Biochemist: The target is an ATPase from Actinomycetes, possibly just one domain of it: MSTPASIPVISGTVTVDVPLEHAFKFFTESFGSWWPTVFHIGQVDMADGVIEPREGGRWFEKGVDGSECDWGRVIAWDPPNKIVLTWQINGMFAFDADPDHASEIEIRFAPEGPDQTKVDVEHRNIERLVQGQGVYDGINQGGGWQANLDAYAAALANK

The starting design is a 91-residue minibinder: SLDEFLEKFAETIKEDREGVLEFYREMREKYKNNKDVRKVLEKLIKVAESFDSIEETKKKVKELIKDKEIKMLILLWIGFVIQYMEEKAAQ

Co-folded model of the target and the binder:
Amino acid sequence: MSTPASIPVISGTVTVDVPLEHAFKFFTESFGSWWPTVFHIGQVDMADGVIEPREGGRWFEKGVDGSECDWGRVIAWDPPNKIVLTWQINGMFAFDADPDHASEIEIRFAPEGPDQTKVDVEHRNIERLVQGQGVYDGINQGGGWQANLDAYAAALANK
Amino acid sequence: SLDEFLEKFAETIKEDREGVLEFYREMREKYKNNKDVRKVLEKLIKVAESFDSIEETKKKVKELIKDKEIKMLILLWIGFVIQYMEEKAAQ
Repeated sequence: MSTPASIPVISGTVTVDVPLEHAFKFFTESFGSWWPTVFHIGQVDMADGVIEPREGGRWFEKGVDGSECDWGRVIAWDPPNKIVLTWQINGMFAFDADPDHASEIEIRFAPEGPDQTKVDVEHRNIERLVQGQGVYDGINQGGGWQANLDAYAAALANK
Repeated sequence: SLDEFLEKFAETIKEDREGVLEFYREMREKYKNNKDVRKVLEKLIKVAESFDSIEETKKKVKELIKDKEIKMLILLWIGFVIQYMEEKAAQ
């Protein structure tokens, strides 16, 4: 029995000029409004993205044709402080429903003042994905999740 | 490093160019209604079709990823084909 080599964590951080609860709600309830649509998995153009607001909920995209493409699940829901999602898109560019093959993305929200929130993202356990090295290499070499956090912050600042 | 990643992509094309092209062309058809993926796959198909050398291929990809809007998607689809071709060769 062998263990695969560990794959590093991919991290990102941003500080936004809104209160904690606003930062959490915008991230989750308005997910489709700020996510960069060029980065998506579905076979058609993306019309919306959804994070269902509960433990056990879906994280998925809606295509312009009404189709849905799952990205993962909500495995922890702790508003307004934390959400943990699985990322289940493997190195074959396919959703893998097996929870033993799920990587995890933790998003933490912490106040840095009454009108300022720090948002931290950590994508871990990428080695659990079938062919996870290809996923890590592609995401990490492309700048990781930081570009997506920057889009979130920019969208929030323009509201 | 990015240089090592791009070298592995170029080596993958060198070892089985037609396999890389078959993968990208199949995915282009599968994702024909995803304009961003289609655009990226069309660019990667051209890189593989025009393969001449490891260094020339790395240079072509480095030019492609100057476009920040498609950089991550380019690198994702490079990672996918490397992994796919490694799995195929291990059969």

Where do they meet?

Structural biologist: On the target's Thr37 to Asp45 loop, a second loop around Phe93, and a largely helical stretch from Gln131 to Gly144. The structures and binding outcomes here are all computer predictions, not measurements. Each round mutates the best design so far, the template, and is compared with it.

Biochemist: Take F80I. In the binder's fifth helix, Phe80 rests on the target's Gly91 and Phe93. Does the variant bind more tightly?

Structural biologist: Yes, it is predicted to, and it becomes the template. Ile80 keeps both contacts, while binder Leu76 trades the target's Ile139 for Phe93. The smaller side chain may let the helix settle better against that loop.

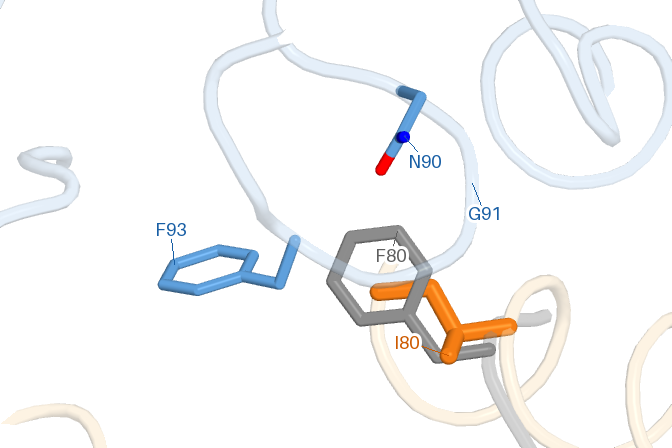
F80I beside target Gly91 and Phe93, with the old side chain gray, the new one orange and target residues blue. Only one of the repeated predictions is pictured each time, with dashes for its possible hydrogen bonds; the text follows the consensus of the predictions, so the two can differ.

Biochemist: In the same helix, Leu76 touches the target's Phe39, Phe93 and Gly138. What does L76F do to engagement?

Structural biologist: It probably weakens it, so leucine stays. The ring keeps those partners and adds the target's Val135 and Ile139, but may be too bulky to sit comfortably among them.

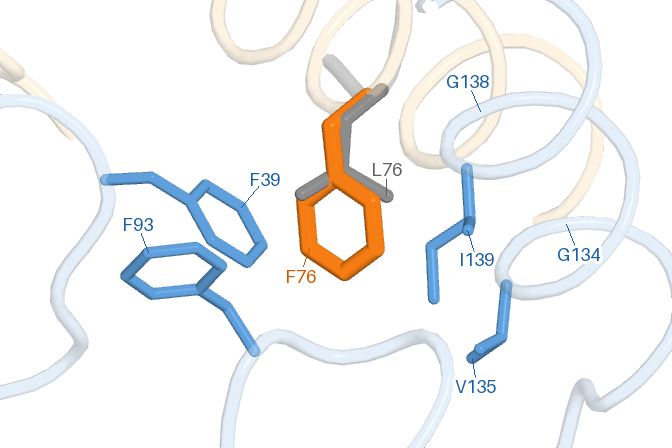
L76F among target Phe39, Phe93, Val135, Gly138 and Ile139.

Biochemist: Tyr31, in the binder's second helix, lies against the target's Gly42, Gln43 and Phe93, and hydrogen-bonds to Phe93's backbone. Where does Y31H stand?

Structural biologist: Far ahead in predicted binding, so it is carried forward. His31 still touches Phe93 but hydrogen-bonds to Gln43 instead. Binder Met72 and Leu73 pick up the target's Ile139 and Phe93, though some loop contacts go. Perhaps the smaller ring permits a better overall fit in this template.

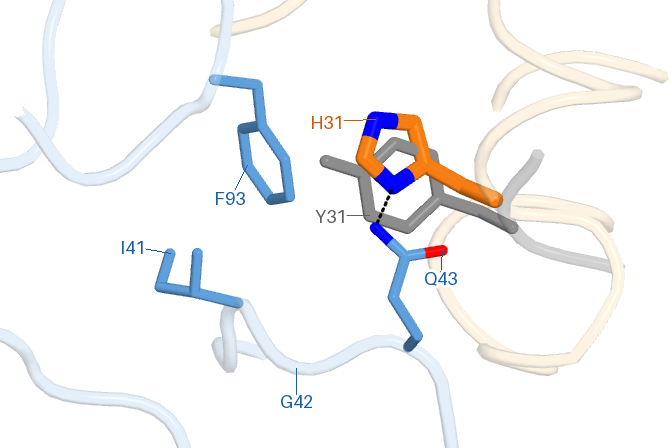
Y31H with target Gly42, Gln43 and Phe93.

Biochemist: Asp36, in the binder's third helix, touches the target's Val38. Is D36E a tighter binder?

Structural biologist: No, it is modelled as about equally tight and isn't kept. Glu36 adds a hydrogen bond to the target's His40, but its negative charge lies near the target's Asp45, which may cancel the benefit.

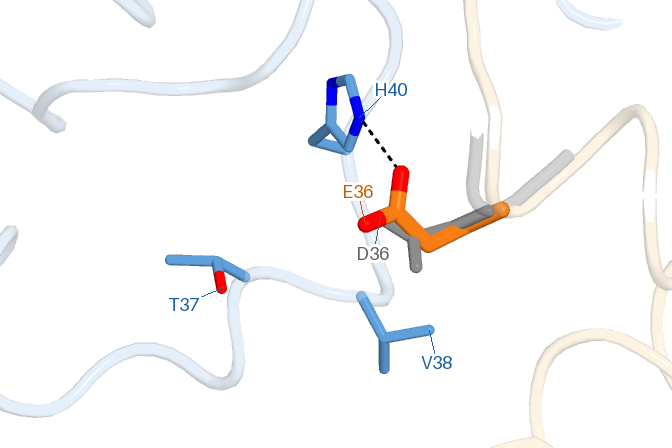
D36E near target Val38 and His40.

Biochemist: The binder's loop residue Asn33 only grazes the target's Gln43, Val44 and Asp45. What follows from N33V?

Structural biologist: Probably much weaker engagement, so it is dropped. Val33 leans on Gln43, while binder Asp36 comes near Asp45 and Leu76 loses the target's Val135. Valine tolerates fewer backbone shapes than asparagine, so it may strain the loop.

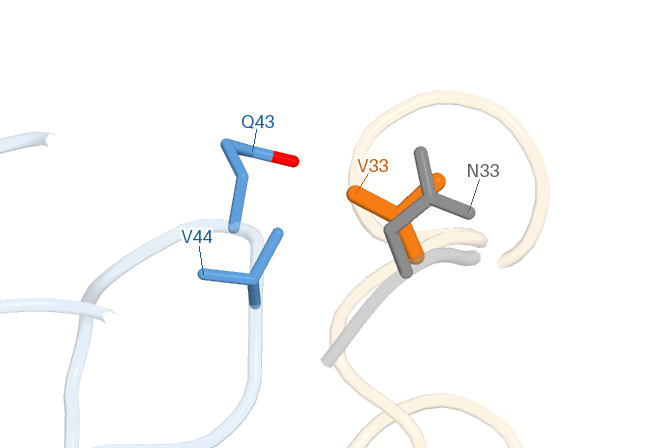
N33V beside target Gln43 and Val44.

Biochemist: Leu2, in the first helix, hydrogen-bonds through its backbone to the target's Gln141. How does L2S compare?

Structural biologist: It is level in the predictions, and the template stands. Ser2 only brushes Gln141, so that bond seems to matter little.

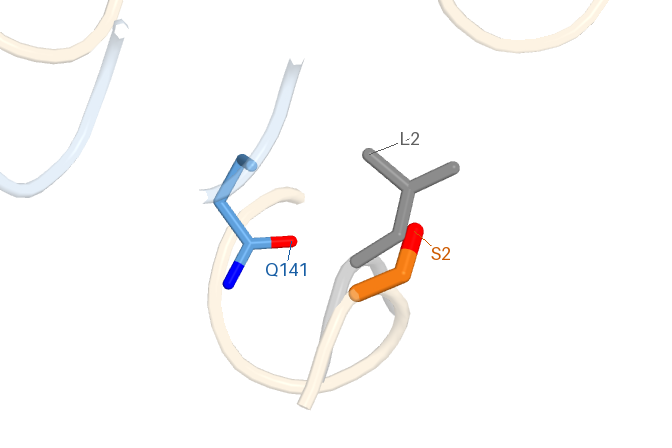
L2S near target Gln141.

Biochemist: Leu73, in the fifth helix, sits against the target's Phe39 and Phe93. Does L73N tighten binding?

Structural biologist: No, computed binding is about the same, and leucine stays. Asn73 gives up both rings but hydrogen-bonds to the backbone of the target's Val38, while binder Met72 takes up Phe39. That may be an even trade.

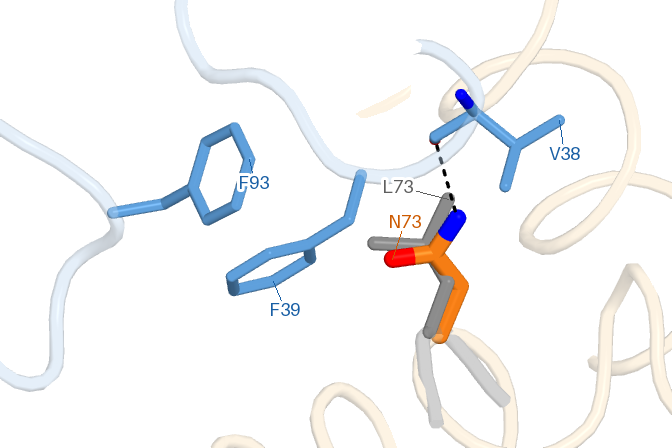
L73N with target Val38, Phe39 and Phe93.

Biochemist: Back to binder Asp36, on the target's Val38. What do you expect from D36Y?

Structural biologist: Probably stronger engagement, making this the new template. Tyr36 spreads across the target's Thr37, Val38 and His40, and binder Glu69 also reaches Val38. A broad, uncharged ring plausibly covers this loop better than either acid.

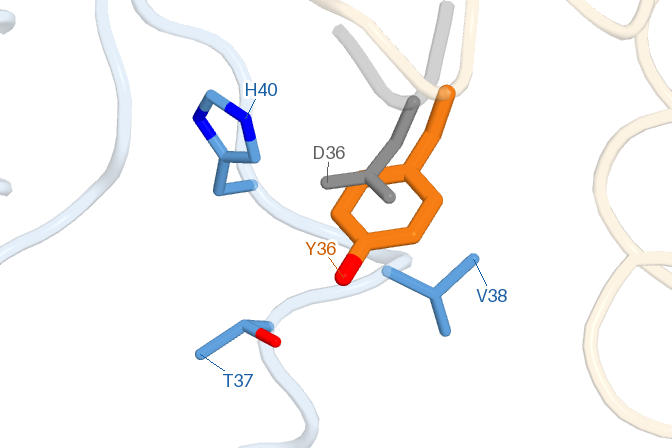
D36Y against target Thr37, Val38 and His40.

Biochemist: With Tyr36 on those three target residues, where does Y36I fall?

Structural biologist: Behind the template in predicted binding, so tyrosine stays. Ile36 scarcely reaches Val38, and binder His31 loses its bond to the target's Gln43. Being hydrophobic is apparently not enough without the ring's reach.

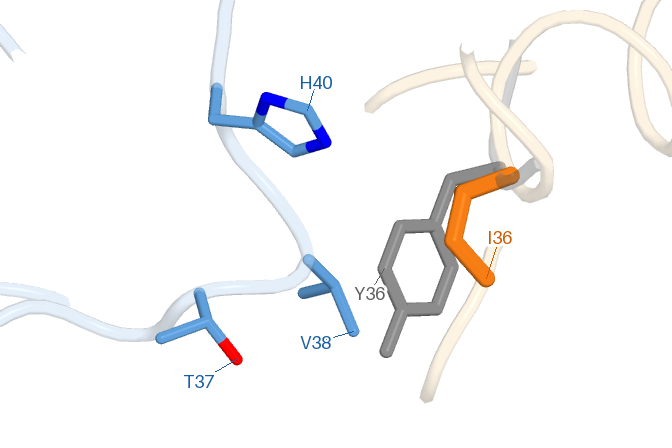
Y36I near target Thr37, Val38 and His40.

Biochemist: Now L2E, H31Y, N33G and L75M together. Leu2's backbone bonds to the target's Gln141, His31 meets Gln43 and Phe93, Asn33 touches Gln43, and Leu75, in the fifth helix, lies on Gly138 and Gln141. Is binding tighter?

Structural biologist: Yes, according to the prediction, and all four are kept. Glu2 retains the backbone bond. Tyr31 touches the target's Phe93 and hydrogen-bonds to the backbones of Met92 and Phe93. Gly33's backbone bonds to Gln43, and Met75 extends to Gly142. Binder Met27 also gains the target's Met92. Glycine may free the loop to accommodate tyrosine, but no single mutation can take the credit.

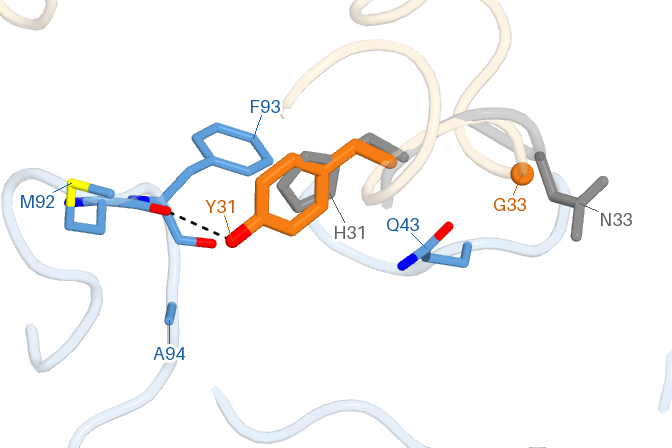
H31Y and N33G with target Gln43, Met92 and Phe93.

Biochemist: Tyr36 still covers the target's Thr37, Val38 and His40. How does Y36Q affect engagement?

Structural biologist: It is probably weaker, so the template is unchanged. Gln36 holds only Val38, and binder Glu69 loses its contact there. Again, the ring's breadth seems to count.

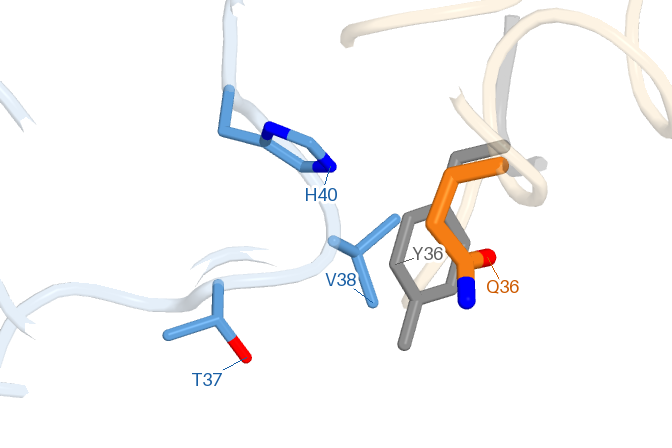
Y36Q beside target Thr37, Val38 and His40.

Biochemist: Phe5, in the first helix, rests on the target's Asp137 and Gln141. Where does F5Y stand?

Structural biologist: Level, as modelled, and it isn't adopted. Tyr5 keeps both contacts, so the hydroxyl appears to add little.

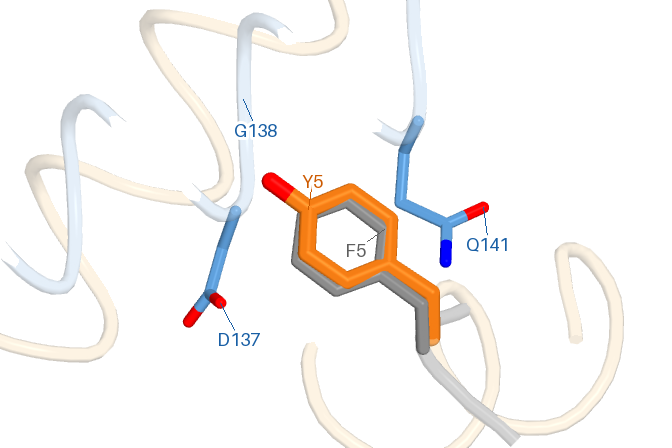
F5Y against target Asp137 and Gln141.

Biochemist: Consider E2L, Y31H, Y36D and I80M together. On the target, Glu2 bonds to Gln141, Tyr31 holds Met92 and Phe93, Tyr36 covers Thr37, Val38 and His40, and Ile80 touches Gly91. Any tighter?

Structural biologist: No, predicted binding is about equal, so the template stays. Leu2 keeps the backbone bond, and His31 bonds to Gln43 while touching Phe93. Asp36 touches Val38 and bonds to His40, and Met80 reaches both Gly91 and Phe93. Gains and losses may offset each other, but they can't be separated.

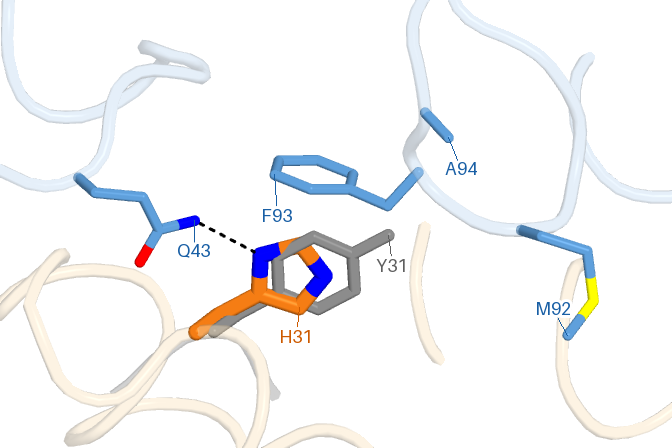
Y31H with target Gln43, Met92 and Phe93.

Biochemist: What about F5I, F23Y, K32T and E87Y at once? Phe5 lies on the target's Asp137 and Gln141, and Phe23, in the second helix, on Met92. Lys32, in the loop, skims Gln43, and Glu87, in the fifth helix, skims Gln131.

Structural biologist: Engagement is probably much weaker, and none is kept. Ile5 hardly reaches Asp137, Tyr23 hardly reaches Met92, and Thr32 and Tyr87 make no lasting target contact. Binder Met27 also loses Met92. The lost packing could explain it, though the blame can't be assigned to one mutation.

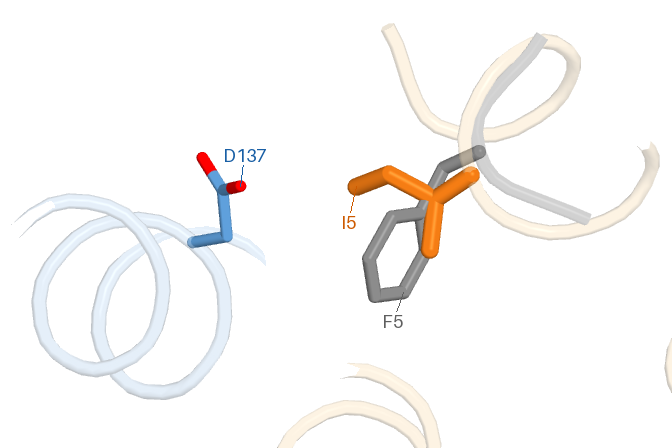
F5I near target Asp137, with the old binder laid onto the new pose.

Biochemist: Gln83, in the fifth helix, touches the target's Gln131 and Gln133 and hydrogen-bonds to the backbones of Gln133 and Gly134. How does Q83L compare?

Structural biologist: It falls far behind in the predictions, so glutamine stays. Leu83 keeps only Gln131, and binder Phe23 and Met27 lose the target's Met92. Leucine's side chain cannot hydrogen-bond, which likely removes an anchor at the start of the target's helix.

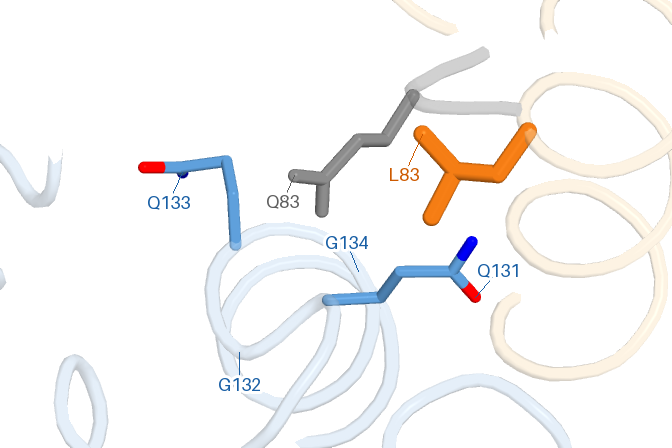
Q83L beside target Gln131, Gln133 and Gly134.

Biochemist: The binder's loop residue Glu69 touches the target's Val38. Does E69K bind more tightly?

Structural biologist: No, it is expected to bind about as tightly and isn't kept. Lys69 makes the same contact, suggesting that charge matters little here.

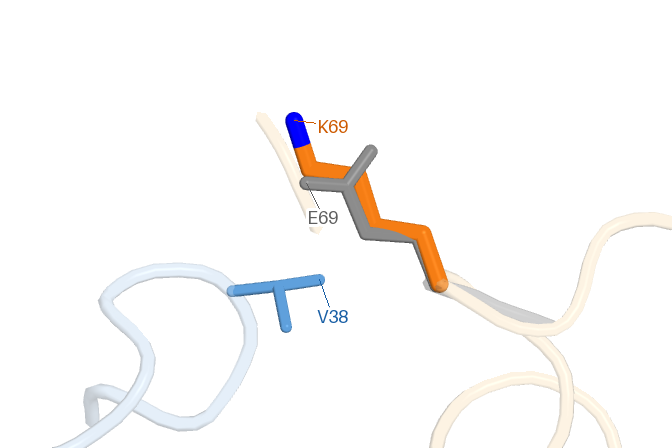
E69K next to target Val38.

Biochemist: Ser1, at the binder's tip, only grazes the target's Gln141. What is the consequence of S1D?

Structural biologist: Probably no change in engagement, so serine remains. Asp1 is just as peripheral.

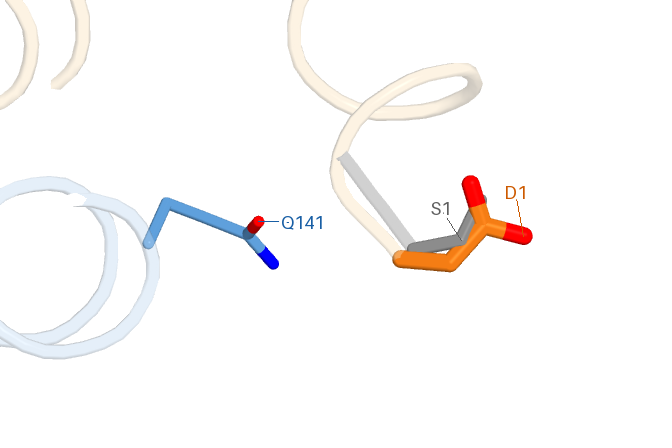
S1D near target Gln141.

Biochemist: And F5R, replacing the ring that rests on the target's Asp137 and Gln141? Where does that stand?

Structural biologist: Far behind in computed binding, so Phe5 stays. Arg5 forms a salt bridge with Asp137 but loses Gln141, and binder Gln83 loses its bond to the target's Gln133. The charge pair apparently can't replace a flat ring against this helix.

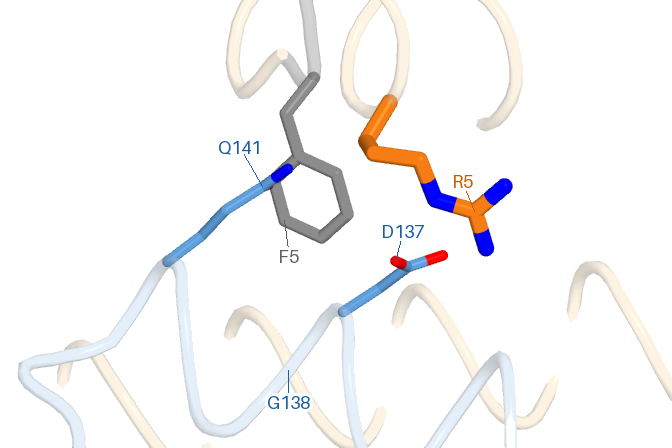
F5R with target Asp137 and Gln141.

Biochemist: Which design is best overall?

Structural biologist: The template from round ten: SEDEFLEKFAETIKEDREGVLEFYREMREKYKGNKYVRKVLEKLIKVAESFDSIEETKKKVKELIKDKEIKMLIMLWIGIVIQYMEEKAAQ

It carries L2E, N33G, D36Y, L75M and F80I, with Tyr31 restored. It is predicted to bind far better than the start, with a confidently modelled interface.

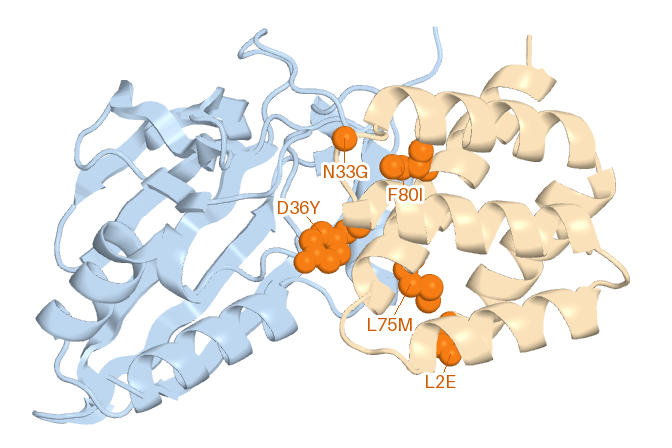
The final complex, target pale blue and binder pale orange, with side chains that differ from the start as orange spheres.

Biochemist: So what does this target want from a binder?

Structural biologist: The predictions favor aromatic rings at two binder positions: phenylalanine or tyrosine at 5, against the target's Asp137 and Gln141, and tyrosine at 36, across Thr37, Val38 and His40. They favor glutamine at 83, bonding to the target's backbone at Gln133 and Gly134. Around the target's Phe93 and Gly91, they prefer moderate hydrophobic side chains, Leu76 and Ile80, to phenylalanine.

Binder position 31 takes histidine or tyrosine, each touching Phe93 and making hydrogen bonds, with the preference apparently depending on the other residues. Gly33 and Met75 belong to the best design, though neither is tested alone. Positions 1, 2, 69 and 73 tolerate the changes tried. The predictions argue against arginine at 5, valine at 33, isoleucine or glutamine at 36, and leucine at 83.